# Mutating a minibinder against a ferritin/DPS domain-containing protein

The target is a ferritin/DPS domain-containing protein from unclassified Bacterioplanoides.

Target sequence: MFIATQSTTSEKRSQKLISLLKTVADNERQTHKLYTDFLQSSHSISDDITDLCHTALHEDKSHFDEILACLKRLEATSHSQQAQKLFFTPEYPLTTENLLQHLRDIEAFSVKAYNEICNISMEYDYQVFDLSYRNMNENLAHLDFVSNLLNNLHAGERL

Starting binder sequence: MFSAEEIIKIIEDYAKEKGIDMKPKLDEEGDTLVLNLKSKGGIEMIVQVAQYYFKQLSELKDEKELIEKLEKMLDKIVDIFNEFVKENQ

Modelled complex:
Amino acid sequence: MFIATQSTTSEKRSQKLISLLKTVADNERQTHKLYTDFLQSSHSISDDITDLCHTALHEDKSHFDEILACLKRLEATSHSQQAQKLFFTPEYPLTTENLLQHLRDIEAFSVKAYNEICNISMEYDYQVFDLSYRNMNENLAHLDFVSNLLNNLHAGERL
Amino acid sequence: MFSAEEIIKIIEDYAKEKGIDMKPKLDEEGDTLVLNLKSKGGIEMIVQVAQYYFKQLSELKDEKELIEKLEKMLDKIVDIFNEFVKENQ
Repeated sequence: MFIATQSTTSEKRSQKLISLLKTVADNERQTHKLYTDFLQSSHSISDDITDLCHTALHEDKSHFDEILACLKRLEATSHSQQAQKLFFTPEYPLTTENLLQHLRDIEAFSVKAYNEICNISMEYDYQVFDLSYRNMNENLAHLDFVSNLLNNLHAGERL
Repeated sequence: MFSAEEIIKIIEDYAKEKGIDMKPKLDEEGDTLVLNLKSKGGIEMIVQVAQYYFKQLSELKDEKELIEKLEKMLDKIVDIFNEFVKENQ
């Protein structure tokens, strides 16, 4: 009987988890910057939208810090990464519409990645599961918020 | 305006010229460019390119400009990939 399969399966799960956590950490860093830049735009932004953007960017920073803490714990016993997913743009979005499109797309990408982390970490690492489930739900709210802003922009409404 | 197939062909030609294992594809909806890079040691990177940028590339009218922008993008992605491989080999 070859037993290396079980050891390899546990090692692959840990490597996948670490790689996905690094992916979502980078995504949270990107969205934090994008929400910050949206707030600094020359567009007139209602007080309600301003408050929601501040909530989103603070949550993204908190998500980033929590993920780094998890990575520090996991990488204390970790192996090198064999795979990585990356959301990439070669140029920073220059228009409000492109910035909101980019935000929407990153939030959607992050939700899928967090869901995968939840599936991998369930009954394996409850702390990672709990963190990822909470962050996924907050990013779903961000996705809804940004989607609504983009819809309003396309309808010619003020933000 | 350039089709996704034309853009994919340019990327495939770039990969062949550079000797890089990089495979472009579209997602099922046809609006998202995904690049799968693999090192000789089996380290893999899957890169999803921002959809707004892929749309901008497809809307260009000058082929020289398309090739130039694609090669600049691909150079950046390859640099990121090579750094990832170095950190994990």

All structures and binding effects described here are computed predictions that only experiments could confirm.

(1) The binder mutations V47T/K76H give a candidate that ranks lower than the starting design. V47, on binder strand 3, contacts target L86 and F88, while the similarly sized but more polar threonine keeps only L86. On helix 3, H76 still touches target F88 but lacks the lysine's hydrogen bond to the backbone of target P90. Either loss could be responsible, and the starting design remains the current lead.

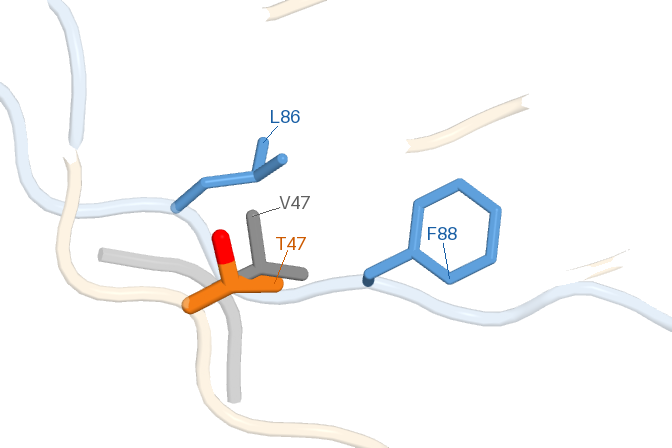
V47T is shown with target L86 and F88, with the old side chain in gray, the new one in orange and target residues in blue. The close-ups each come from a single predicted structure, whose polar contacts are dashed; the text counts only contacts that most of the models share.

(2) A50M, in the loop after strand 3, is predicted to be strongly deleterious. Alanine lies against target F87 and T89 and shares a backbone hydrogen bond with target F88. Methionine keeps only F87 of these and reaches target H102, D105 and I106, while binder E44 loses its backbone bonds to target Q82 and Q84. The long side chain probably finds room at the expense of the pairing between binder and target strands.

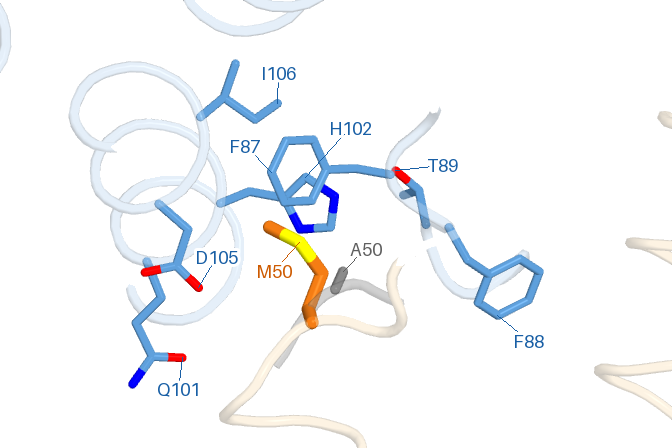
A50M is shown with target F87, F88, T89, H102, D105 and I106.

(3) M45T/K76F underperforms the current lead in silico by a wide margin. In the lead, M45 on strand 3 rests against target Q84, and K76 engages target F88 and P90. The candidate cannot be placed reliably on the target, so there are no new contacts to interpret and neither mutation can be singled out.

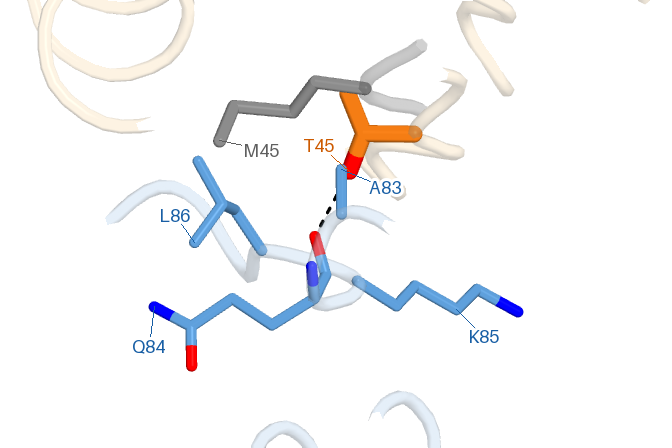
M45T is shown with target A83, Q84, K85 and L86.

(4) E29D/N36D is expected to enhance affinity and becomes the current lead. Neither binder position, 29 in a loop or 36 on strand 2, touches the target consistently before or after. Elsewhere, binder Y52 loses packing against target T89 and P93, as does binder Y53 against target E91. The contacts do not explain the gain, although the added negative charge might contribute.

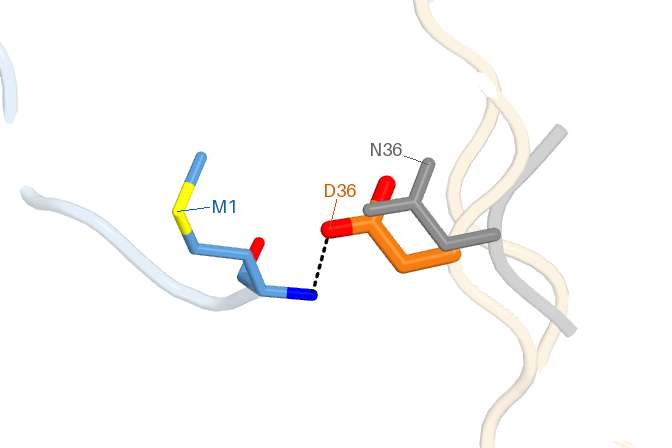
N36D is shown with target M1.

(5) F84Q, on helix 3, is computed to be highly unfavorable. The phenylalanine ring covers target Q81, A83 and Q84, whereas glutamine offers only a hydrogen bond to target Q84. Polar contacts appear elsewhere, including a salt bridge from binder K72 to target E91, but backbone bonds to target Q82 and F88 disappear. The broad nonpolar ring may steady the paired strands in a way a flexible amide cannot.

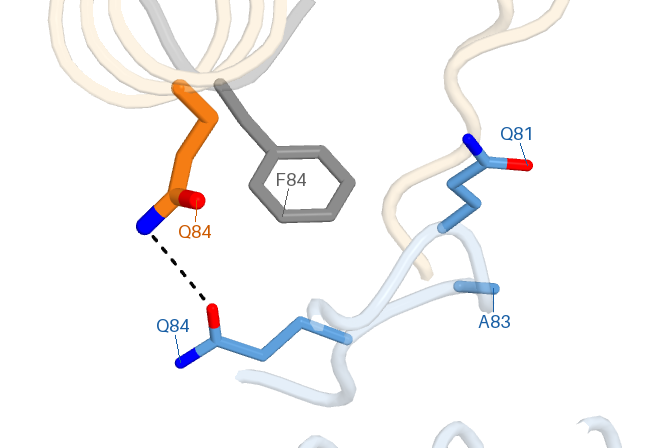
F84Q is shown with target Q81, A83 and Q84.

(6) With E44D/V49L, the candidate ranks far lower than the current lead. On strand 3, D44 keeps the backbone bond to target Q84 and touches target A83, but loses the bond to target Q82. Loop residue 49 goes from grazing target F88 to grazing target F87. Hydrogen bonds from binder A50 to target F88 and from binder Y52 to target T89 also vanish. Even conservative mutations can apparently loosen both ends of the strand pairing, though their separate effects are unknown.

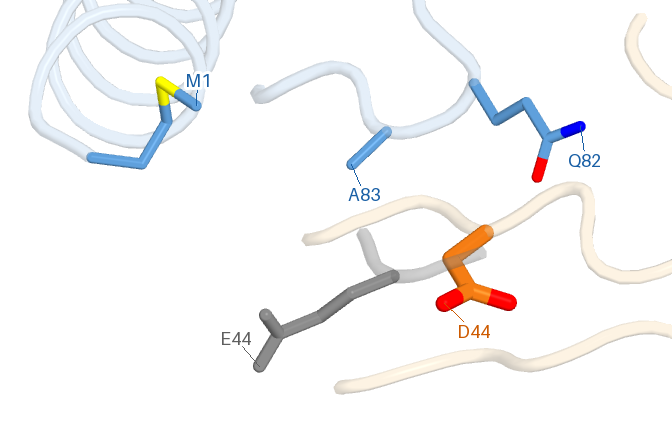
E44D is shown with target M1, Q82 and A83.

(7) F84E is expected to reduce affinity. Where the ring spans target Q81, A83 and Q84, glutamate only brushes Q84. As with glutamine at this position, binder E44 loses its backbone bond to target Q82 and binder V47 leaves target F88. The two polar replacements together suggest that nonpolar packing matters here.

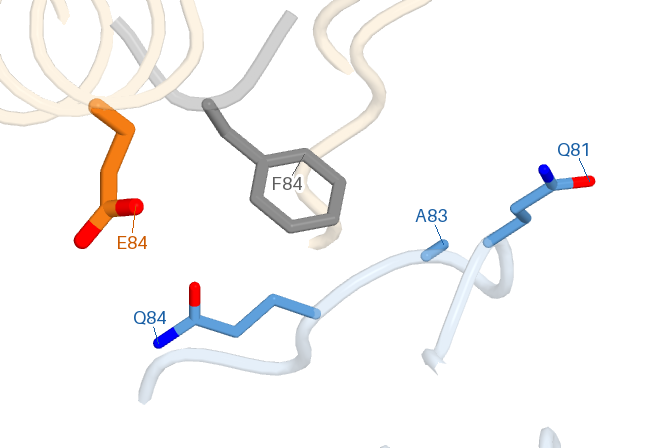
F84E is shown with target Q81, A83 and Q84.

(8) M45A is predicted to be severely deleterious. In the current lead, methionine makes only light contact with target Q84 and L86, yet trimming it to a methyl group leaves no dependable model of the complex. Such modest contacts do not account for so large an effect. A sizeable hydrophobic side chain may support strand 3 within the binder itself, which would also fit the result for M45T/K76F.

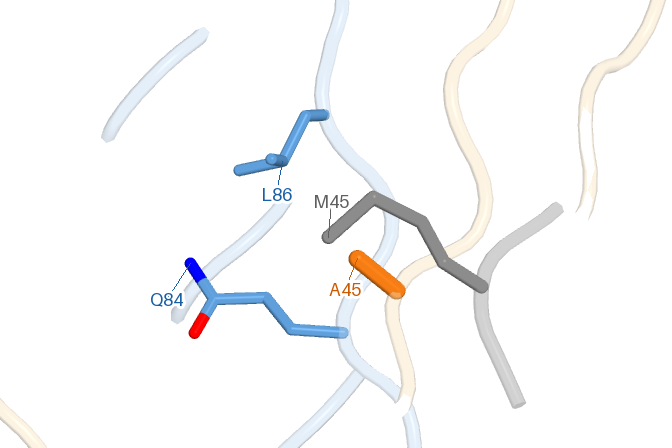
M45A is shown with target Q84 and L86.

(9) I80Y/F84Y places two tyrosines on helix 3 and greatly underperforms in silico. Binder position 80 keeps target L86 but loses F88, and position 84 keeps target Q84 but loses Q81 and A83. One backbone bond of binder E44 also switches from target Q82 to A83. The extra bulk and hydroxyl groups may crowd the target strand, but the cost cannot be assigned to either tyrosine alone.

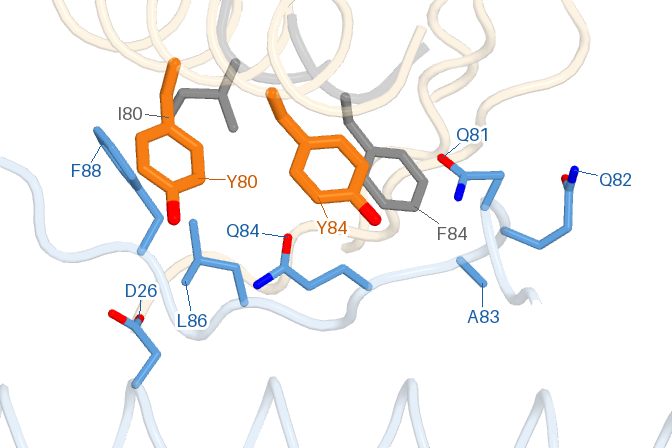
I80Y/F84Y is shown with target Q81, Q82, A83, Q84, L86 and F88.

(10) E44K/A50L ranks far below the current lead. The original residues hold opposite ends of the strand pairing, E44 through backbone bonds to target Q82 and Q84, and A50 through one to target F88. No trustworthy bound arrangement emerges for the candidate. Leucine may be too bulky at position 50, as methionine seems to be, but the charge reversal at 44 could also contribute.

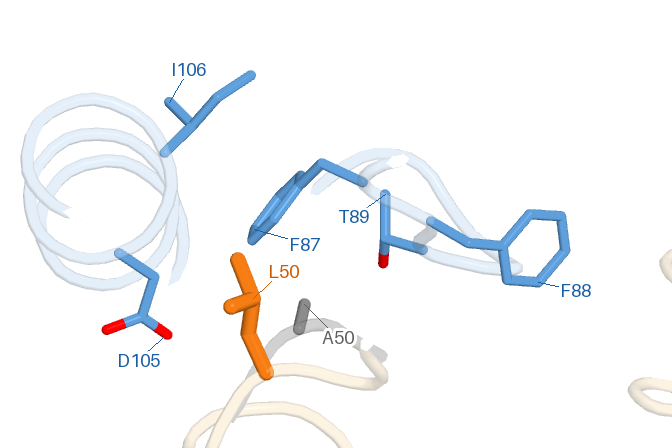
A50L is laid onto the earlier design's pose, with target F87, F88, T89, D105 and I106.

(11) K25E, on strand 1, outperforms the current lead in silico and is carried forward with E29D/N36D. Neither lysine nor glutamate makes a lasting contact with the target, so direct interactions offer no explanation. Like candidate 4, this one makes the binder more negative outside the contact surface, which hints at longer-range electrostatics or an effect on the binder's own fold.

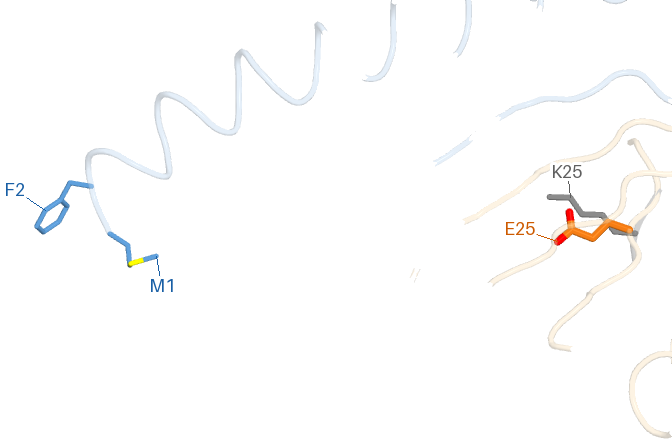
K25E is shown with target M1 and F2.

(12) Y53F, on helix 2, is expected to reduce affinity sharply. The mutation removes only a hydroxyl group, and both rings lie against target P90. The losses occur elsewhere: binder V47 leaves target F88, and binder Y52 and Q56 lose hydrogen bonds to target T89 and N98, respectively. The hydroxyl may help position this part of the binder, although the residue's own target contact does not reveal how.

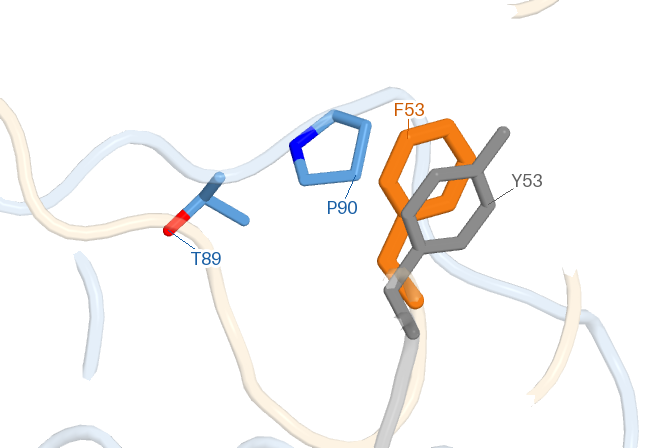
Y53F is shown with target T89 and P90.

(13) Q51S, also on helix 2, is computed to be very unfavorable. Glutamine lies against target D105 and hydrogen-bonds to it through the binder backbone. Serine still forms a hydrogen bond to that aspartate, but the packing goes, as do the bonds from the binder Y52 backbone to target D105 and from binder Q56 to target N98. Backbone NH groups at the start of a helix are natural partners for a carboxylate, and glutamine may help keep them aligned.

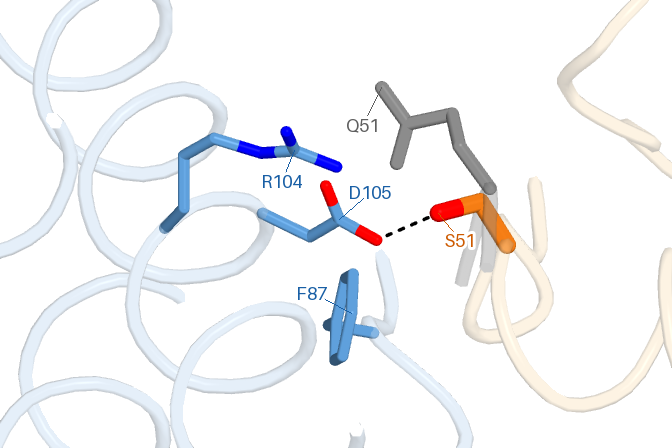
Q51S is shown with target F87, R104 and D105.

(14) Y52W is predicted to be beneficial and joins the current lead. Tyrosine hydrogen-bonds to target T89 and contacts target N98, Q101 and H102. Tryptophan trades the T89 bond for one to target H102, keeps the packing and the backbone bond to target D105, and extends to target P90 and L94. The larger indole plausibly fills the space between the target's loop and helix more completely. That appears to outweigh the loss of binder V47 and A50 contacts with target F88 and of the binder Q56 bond to target N98.

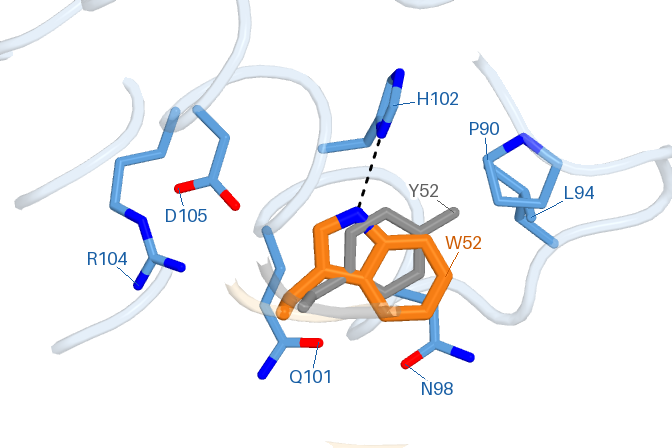
Y52W is shown with target P90, L94, N98, Q101, H102 and D105.

(15) W52F/M73Y ranks much lower than the current lead. Phenylalanine retains packing against target P90, L94, N98 and H102, but loses target Q101 and the hydrogen bonds to target H102 and D105. On helix 3, where methionine touches only target F88, tyrosine adds a bond to that residue's backbone and a contact with target P90. The binder shifts on the target, and strand 3 loses backbone bonds to target Q82 and F88. The smaller ring at 52, the bulkier residue at 73, or both could drive the movement.

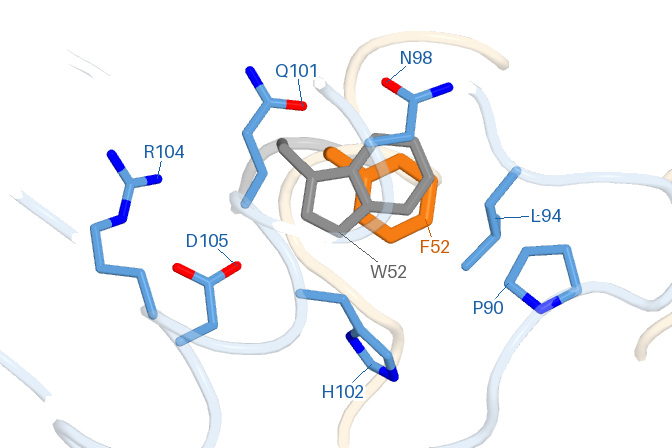
W52F is shown with target P90, L94, N98, Q101, H102 and D105.

(16) E44T/I77M is predicted to be neutral and is not carried forward. T44 makes the same backbone bonds to target Q82 and Q84 as glutamate, and M77 on helix 3 meets target F88 as isoleucine does. This tolerance is plausible, since threonine suits a strand and methionine preserves a hydrophobic surface for the target's ring.

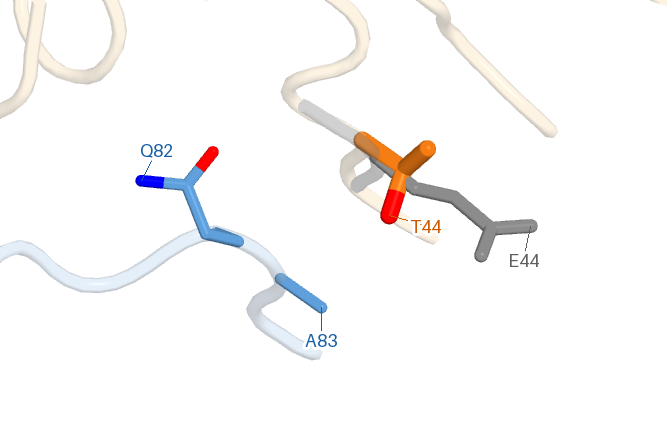
E44T is shown with target Q82 and A83.

(17) M45L/A50P is computed to be favorable and becomes the current lead. Leucine keeps position 45 large and hydrophobic, retaining target Q84 while giving up target L86. At position 50, alanine touches target F87 and D105, whereas proline fits against target F87, F88 and H102. Strand 3 gains contacts with target A83 and K85, while helix 3 loses those with target Q81, A83 and L86. Proline has no backbone NH, but the backbone bond from position 50 to target F88 is already absent after Y52W, so its compact ring may stiffen the loop at little cost. Neither mutation is tested alone, so the gain belongs to the pair.

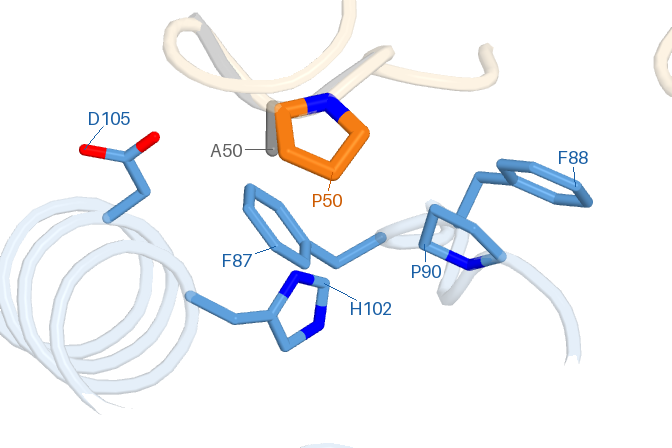
A50P is shown with target F87, F88, P90, H102 and D105.

The best design overall is candidate 17, which carries K25E/E29D/N36D/M45L/A50P/Y52W. It ranks far higher than the starting design, and its interface is predicted with confidence.

Final binder sequence: MFSAEEIIKIIEDYAKEKGIDMKPELDEDGDTLVLDLKSKGGIELIVQVPQWYFKQLSELKDEKELIEKLEKMLDKIVDIFNEFVKENQ

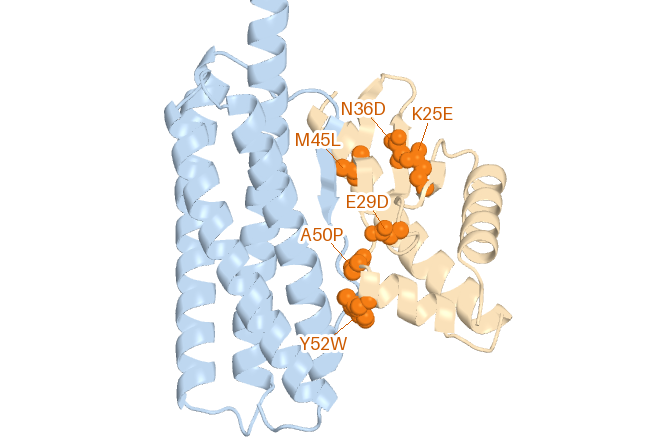
The final complex is shown with the target in pale blue, the binder in pale orange and the side chains that differ from the start as orange spheres.

Against this target, the predictions favor a binder strand that pairs with target Q82, Q84, L86 and F88 through the backbones of binder positions 44, 46 and 48. Hydrophobic side chains flank this pairing: leucine or methionine at 45 and phenylalanine at 84 against target Q84, valine at 47 against target L86, and methionine at 73 with isoleucine or methionine at 77 against target F88, which binder K76 also touches.

Beyond the strand, the models prefer a compact proline or alanine at binder position 50, glutamine at 51 beside target D105, tryptophan at 52 reaching from target P90 and L94 to H102, and tyrosine at 53 against target P90. Candidates with added negative charge outside the interface also rank higher, for reasons the contacts leave open.

The predictions argue against polar replacements for binder F84, small residues at 45, long side chains at 50, serine at 51 and removal of the Y53 hydroxyl. New aromatic residues at 73, 76 or 80 call for caution too, although each is tested only alongside another mutation. In these models, an added side-chain contact seldom makes up for disturbed backbone pairing along strand 3.